# Fitting a minibinder to a DUF45 domain-containing protein

The surface our binder covers is largely hydrophobic, with aromatic and aliphatic side chains spread over loops, strands and helices. It belongs to a bacterial DUF45 domain-containing protein, and the 72-residue minibinder lays two helices across it. Every structure and change in binding described here is computed, not measured.

Target: MKLPWYVISKGSLLHHLPLIGKSTAQSLGPIILIPDNIYRDLKSEKPNPRHIALLIHEETHRKRQKKIGYLKFAYKYLFDSKFRFQEELLAVKEAMRYLKSMKIAFDFEKKAKFLSSYVYLWPVSKEYAEKELHKVWDEI

Starting binder: QKLSLKGLGPYEQAFLQKAIEAIAALISAVAVEEVMEEIEEAGDEDEDDEEKRERLEAKLSRYFSAFGKFLQ

The two are predicted to dock like this:
């Protein structure tokens, strides 16, 4: 598919950068960084729908950061666990809309485990995250 | 709260790491915004996204290369 110019492969930019995971997608201010293998798949004729969902997830964060402001977003994301969890739910919700439209199942337990981990500074329990994920899925 | 590296529990260590990453990301975001504005101002309105991306990648490669050397 054609990608916006702000979607960048990590393989083209981040040779030997310490402390940045090469296997994860992320928003870095106005750009989106995608692992090279996922980036190549997104540029193919038949991208994996789960990779498209990942891009939608990161695009949601990018838009939210621009709307709220990078400094304010970073502050609230770091110091306000409710804000952090709600922002992840918003991004997951947009990815879910796409997956549901493609009739692709969502792995609630796996995502809940991830959202309740050290990666997000343990904002909520796994059980609470899983319940909220089901609620979002059912309302879309 | 005081931020000390030694004697911190798992939460405080994860928080400190995230705080450092957030500061680096904010500095990078400012630099990236300036580069993107420069590309849009200098570019032709007919320039497609692949051409813009190539110029962006070239400029950001130099920035991240310099930043990586600074961290070594």
């Amino acid at each position: 598919m054609k990608l916006p110019w702000y979607v960048i492969s990590k393989g083209s930019l981040l040779h030997h950068l310490p402390l940045i995971g090469k296997s994860t997608a992320q928003s870095l201010g106005p750009i989106i960084l995608i692992p090279d293998n996922i980036y190549r798949d997104l540029k193919s004729e038949k991208p994996n729908p789960r990779h498209i969902a990942l891009l939608i997830h990161e695009e949601t964060h990018r838009k939210r950061q621009k709307k709220i402001g990078y400094l304010k977003f970073a502050y609230k994301y770091l110091f306000d666990s409710k804000f952090r969890f709600q922002e992840e739910l918003l991004a997951v919700k947009e990815a879910m809309r796409y997956l549901k439209s493609m009739k692709i199942a969502f792995d609630f337990e796996k995502k809940a485990k991830f959202l309740s981990s050290y990666v997000y500074l343990w904002p909520v329990s796994k059980e609470y995250a899983e319940k909220e994920l089901h609620k979002v899925w059912d309302e879309i | 709260q005081k931020l000390s590296l030694k004697g911190l529990g798992p939460y405080e260590q994860a928080f400190l790491q995230k705080a450092i990453e957030a500061i680096a990301a904010l500095i990078s975001a400012v630099a990236v915004e300036e580069v993107m504005e420069e590309i849009e101002e200098a570019g032709d309105e007919d320039e497609d996204d692949e051409e813009k991306r190539e110029r962006l990648e070239a400029k950001l490669s130099r920035y991240f290369s310099a930043f990586g050397k600074f961290l070594q």

Each mutant is built from, and compared with, the incumbent, the best design so far. Mutations always belong to the binder; residues written like Trp5 belong to the target unless marked otherwise.

## The two helical faces

Problem: Binder Arg53, on helix 2, hydrogen-bonds to target Tyr39 and the backbone of Leu3, Pro4 and Val7. What happens with R53W and F64A together?

Solution: The modelled interaction is about unchanged. Tryptophan gives up those bonds and packs only against Ile8, while alanine keeps Leu17 and exchanges Leu13 and Leu28 for His16. New helix 1 contacts may compensate. The starting design remains the incumbent.

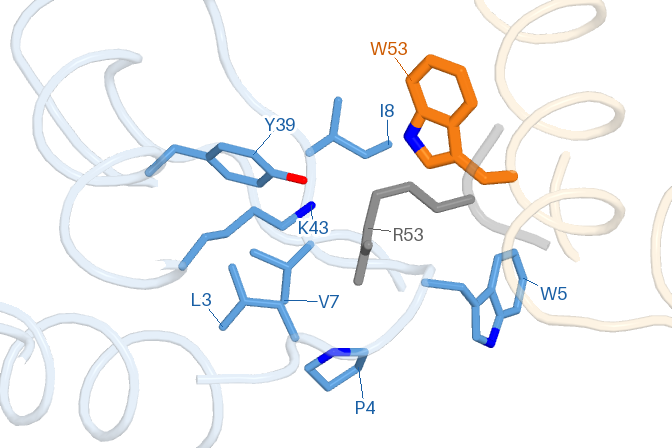
R53W, old side chain gray and new orange, with target residues including Trp5, Ile8 and Tyr39 in blue. In every panel, a dashed line is a polar contact in that particular model; only those that persist from model to model count as bonds in the text.

Problem: What do K18A on helix 1 and L71M on helix 2 do?

Solution: Predicted stability holds level, and neither is kept. Alanine loses lysine's hydrogen bond to the Val119 backbone and only grazes Leu78 and Leu121. Methionine brushes Leu19, where leucine had no steady partner.

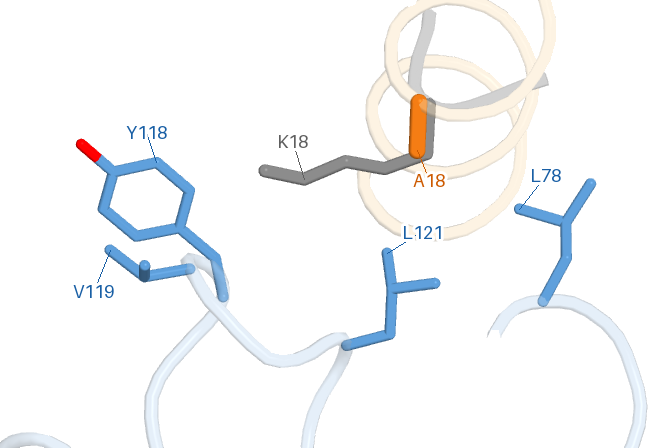
K18A beside target Leu78, Val119 and Leu121.

Problem: How does helix 1 respond to A19S with V32F?

Solution: The modelled complex is about as stable as before, so the incumbent stays. Phenylalanine adds Leu28 to valine's contacts with Pro30 and Ile31, but serine loosens alanine's packing against Leu78. The effects may cancel, or both may be small.

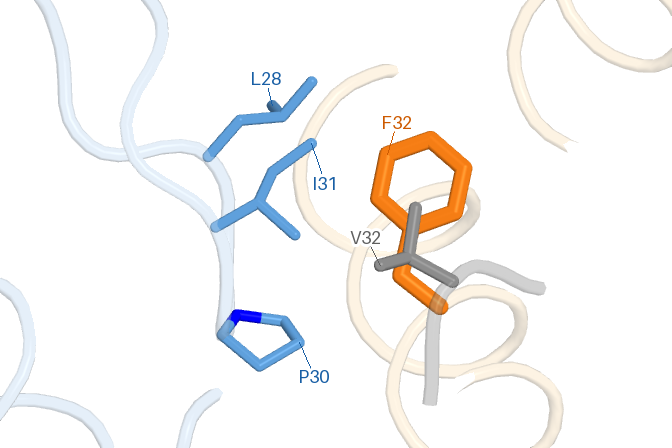
V32F with target Leu28, Pro30 and Ile31.

Problem: What if each helix gains a hydroxyl, through L26S and F64Y?

Solution: This mutant is predicted to destabilize the complex and is dropped. Serine retains Leu71 but loses Tyr70 and Ala74; tyrosine trades Leu13 and Leu28 for His16. Reduced hydrophobic packing is a plausible cause at either site.

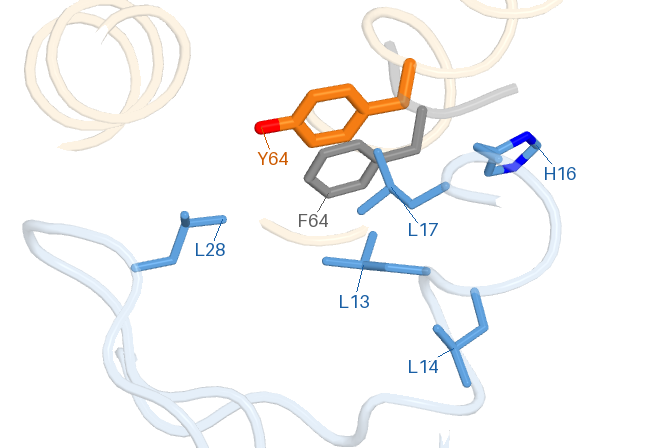
F64Y among target Leu13, His16, Leu17 and Leu28.

## Around target Trp5 and Leu19

Problem: Binder Met36 rests against target Trp5 and Pro30. What follows from M36F with E50D?

Solution: The modelled interaction gets stronger, making this the incumbent. Phenylalanine keeps both partners and adds Tyr6 and Ile31, while aspartate preserves the salt bridge to Lys43. Some Tyr70 contacts disappear elsewhere. A ring plausibly suits this aromatic, nonpolar patch, although neither mutation is tested alone.

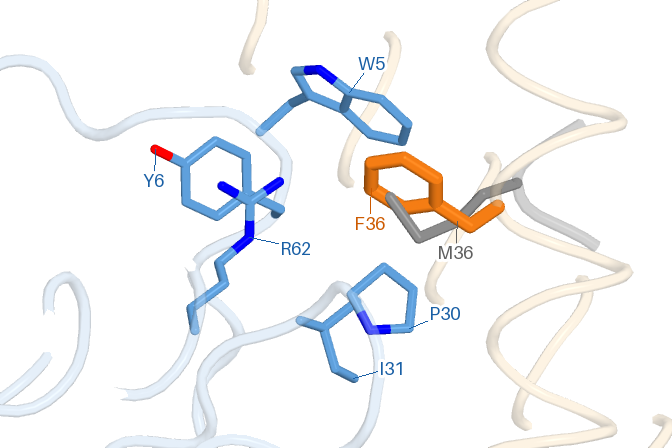
M36F with target Trp5, Tyr6, Pro30 and Ile31.

Problem: Binder Glu21, on helix 1, skims target Leu19. What does E21I bring?

Solution: It is predicted to destabilize the complex and is rejected. Isoleucine engages Leu19 no more firmly, and binder Asp49 loses Pro4. These contacts leave the cost largely unexplained.

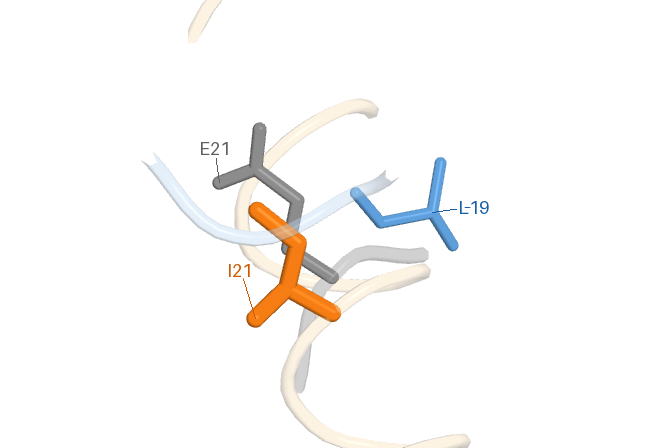
E21I near target Leu19.

Problem: What if F36M restores methionine while E57W places tryptophan on helix 2?

Solution: The modelled interaction gets weaker, so the incumbent stands. Methionine relinquishes Tyr6 and Ile31. Tryptophan reaches Leu13 but sacrifices glutamate's Ile8 contact and hydrogen bond to Ser12. Either loss could matter.

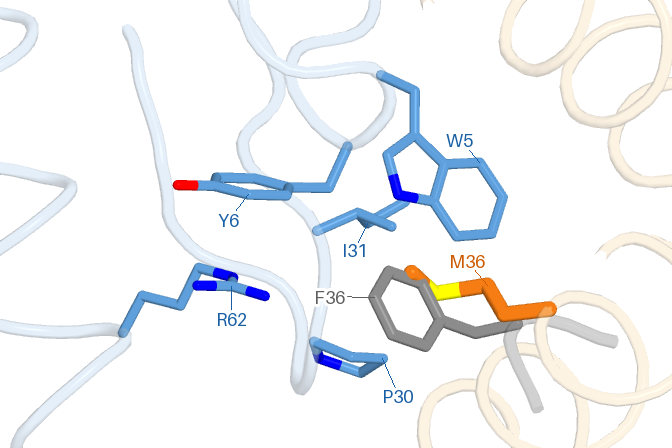
F36M beside target Trp5, Tyr6, Pro30 and Ile31.

## Helix 2 near target His16

Problem: Binder Ser61 lies at the fringe of target Ser12, Leu13 and His16. How does S61E fare?

Solution: Predicted stability hardly moves, and serine stays. Glutamate makes the same glancing contacts, with no evident partner for its charge.

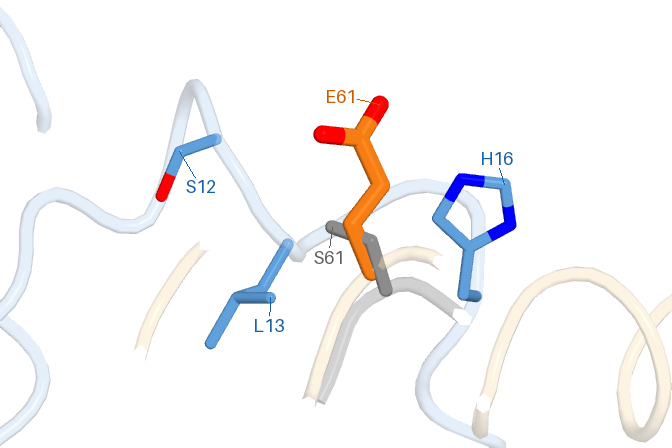
S61E near target Ser12, Leu13 and His16.

Problem: Further along the helix, what does G68A do?

Solution: It leaves the modelled interaction much as it was and is not adopted. Alanine generally favors helices more than glycine does, but neither steadily contacts the target here.

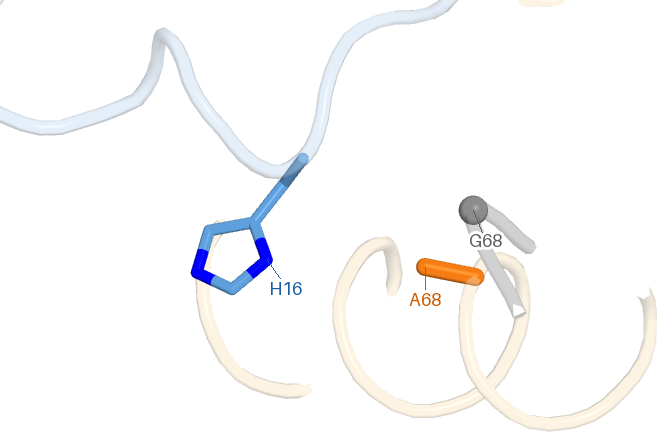
G68A near target His16.

## Helix 1 across target Pro30

Problem: Binder Val32 sits against target Pro30 and Ile31, and binder Glu40 against Trp5. What comes of V32M with E40D?

Solution: The pair is predicted to destabilize the complex greatly and is discarded. Methionine has no steady contact, and aspartate hydrogen-bonds to Tyr70 instead of touching Trp5. Far along the helix, binder Phe15 loses Leu78 and Phe79, suggesting that the whole binder shifts.

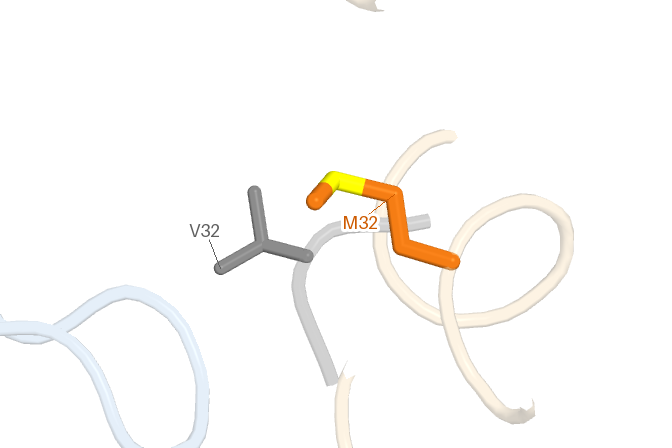
V32M, with the old binder overlaid on the new pose and no target residue close enough to draw.

Problem: Binder Glu33 also touches target Pro30. What is the effect of E33L?

Solution: The modelled interaction gets far weaker, so glutamate stays. Leucine adds Tyr70, but binder positions 15, 26 and 36 lose target Leu78, Ala74 and Ile31, respectively. One local gain apparently disturbs packing along the helix.

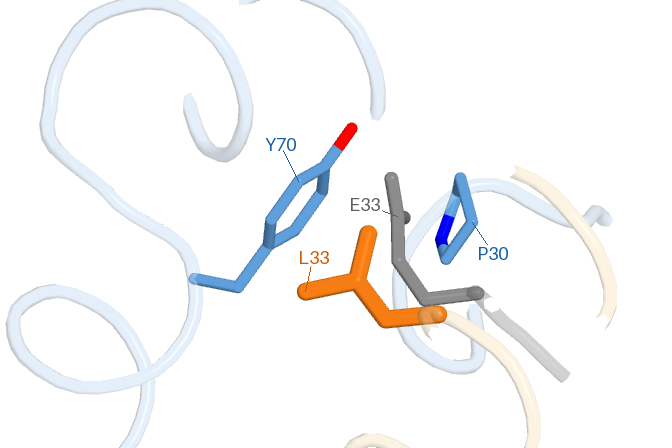
E33L with target Pro30 and Tyr70.

## The target's Leu121 loop and N-terminal region

Problem: What happens when K18R on helix 1 accompanies Y63D on helix 2?

Solution: Together they are predicted to stabilize the complex, and both enter the incumbent. Arginine keeps Leu121 but loses lysine's Val119 contacts, while binder Phe15 gains Leu121. Position 63 has no steady contact before or after. The contacts offer no clear explanation.

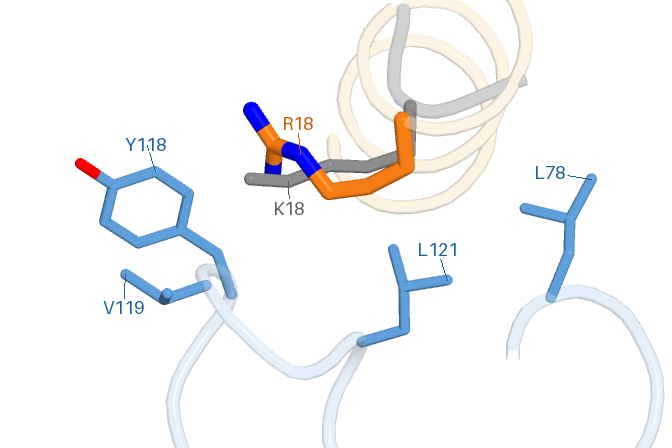
K18R beside target Leu78, Val119 and Leu121.

Problem: How does S61E behave in this background?

Solution: Here the modelled interaction gets weaker, and the mutation is rejected. Glutamate settles against Leu13, but binder Glu57 loses its Ser12 hydrogen bond, binder Phe64 loses His16, and binder Ala24 loses Leu19. A mutation's effect can evidently depend on the surrounding sequence.

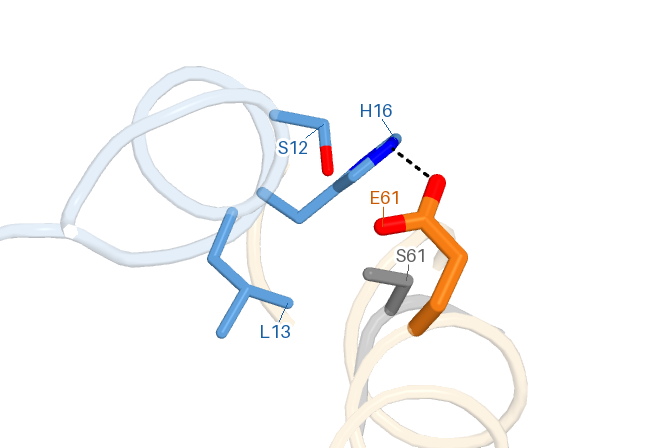
S61E with target Ser12, Leu13 and His16.

Problem: What results from P10E on helix 1 combined with the charge-preserving R53K?

Solution: A large destabilization is predicted, and neither is kept. Glutamate meets Trp122 more fully than proline does. Lysine still bonds to Val7 and Tyr39 but misses the Leu3 and Pro4 backbones, and the salt bridge from binder Asp50 to Lys43 breaks. Those losses may contribute, yet the R53W mutant loses more bonds at position 53 without a net penalty.

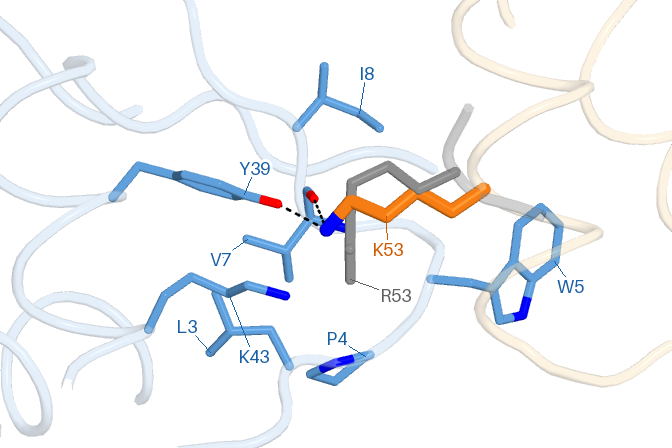
R53K among target Leu3, Pro4, Val7, Tyr39 and Lys43.

Problem: Binder Lys52, on helix 2, lies against target Trp5. What does K52I do?

Solution: This single mutation strengthens the modelled interaction and joins the incumbent. Isoleucine keeps the same partner, and its branched hydrocarbon may suit the indole ring better than a flexible, charged chain. Distant contacts also rearrange, with binder Arg18 gaining a Val119 backbone hydrogen bond.

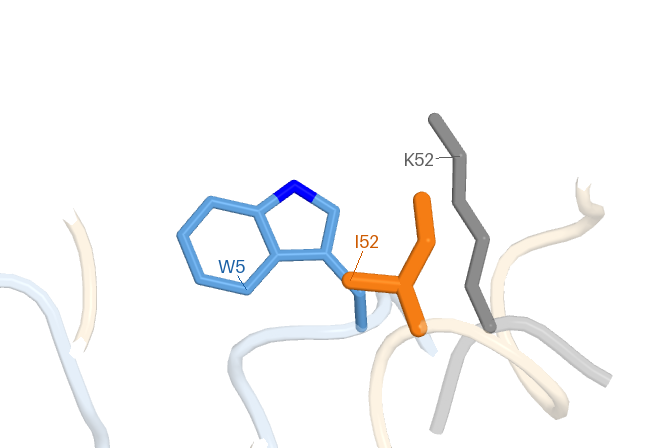
K52I against target Trp5.

Problem: What about R18I together with F64Y?

Solution: Predicted stability is essentially the same, leaving the incumbent in place. Isoleucine keeps Leu121 and exchanges the Val119 bond for packing with Tyr77, Leu78 and Tyr120; tyrosine adds Leu13. The extra packing may simply offset the lost bond.

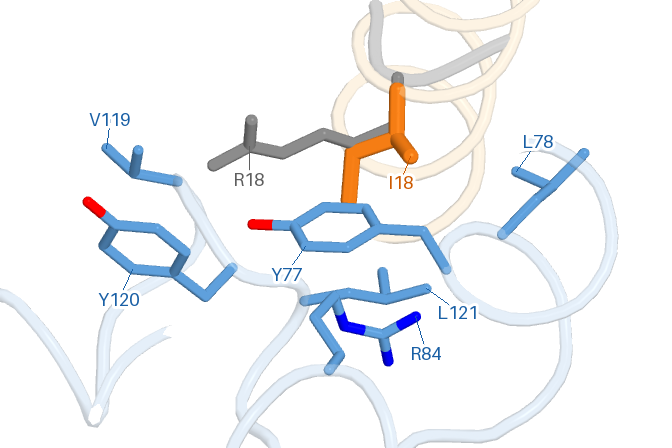
R18I among target Tyr77, Leu78, Val119, Tyr120 and Leu121.

Problem: How do Y11F and A25M, both on helix 1, fare?

Solution: The modelled interaction neither strengthens nor weakens appreciably, and the incumbent stays. Phenylalanine adds Leu121 to Trp122, and methionine extends beyond Leu28 to Gly29, Gln65 and Tyr70, while binder Arg18 loses Leu121. Wider contact need not improve the prediction.

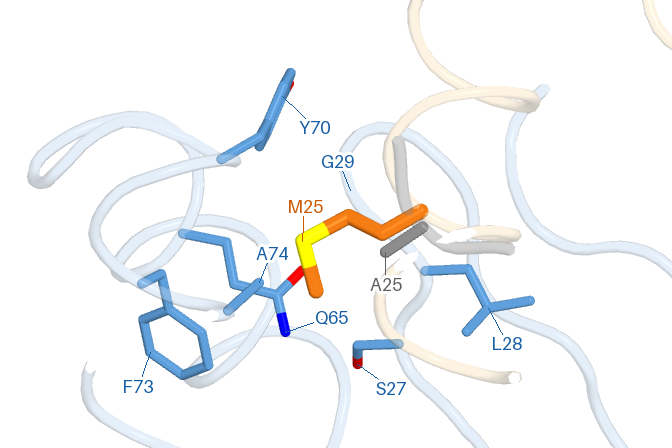
A25M with target Leu28, Gly29, Gln65 and Tyr70.

## The whole interface

The best design carries K18R, M36F, E50D, K52I and Y63D. Its modelled interaction is far stronger than the starting binder's, and its interface is predicted with confidence.

Final binder: QKLSLKGLGPYEQAFLQRAIEAIAALISAVAVEEVFEEIEEAGDEDEDDDEIRERLEAKLSRDFSAFGKFLQ

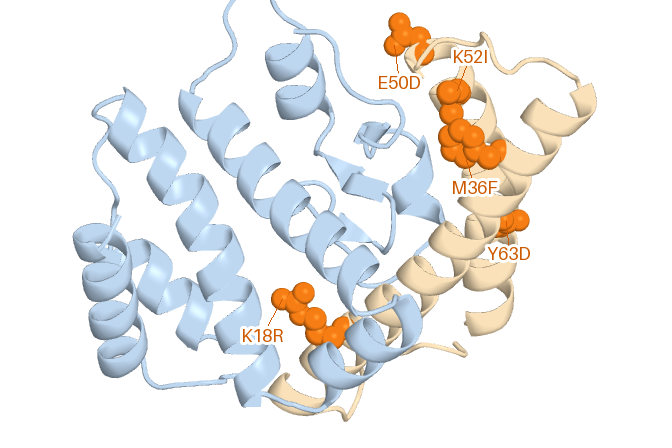
The final complex, target pale blue and binder pale orange, with side chains that differ from the start as orange spheres.

The predictions favor a hydrophobic collar around target Trp5, formed by binder Val32, Phe36, Ile52 and Leu56. Only the isoleucine's benefit is isolated; phenylalanine arrives with E50D, and of its partners only Trp5 persists in the final model. Elsewhere, binder Phe15 covers target Leu78, Phe79 and Leu121, and binder Leu26 covers Tyr70 and Leu71, suggesting that both positions should stay large and nonpolar.

Among polar binder residues, the predictions favor keeping Glu21, Glu33 and Ser61, and the best design retains Arg53 with its hydrogen bonds to the target backbone. Binder positions 18 and 64 appear more permissive. The predictions argue against E21I and especially E33L, and against the pairs L26S with F64Y, F36M with E57W and, most strongly, V32M with E40D and P10E with R53K. Added hydrophobicity is favored beside target Trp5, but not where it unsettles the packing along helix 1.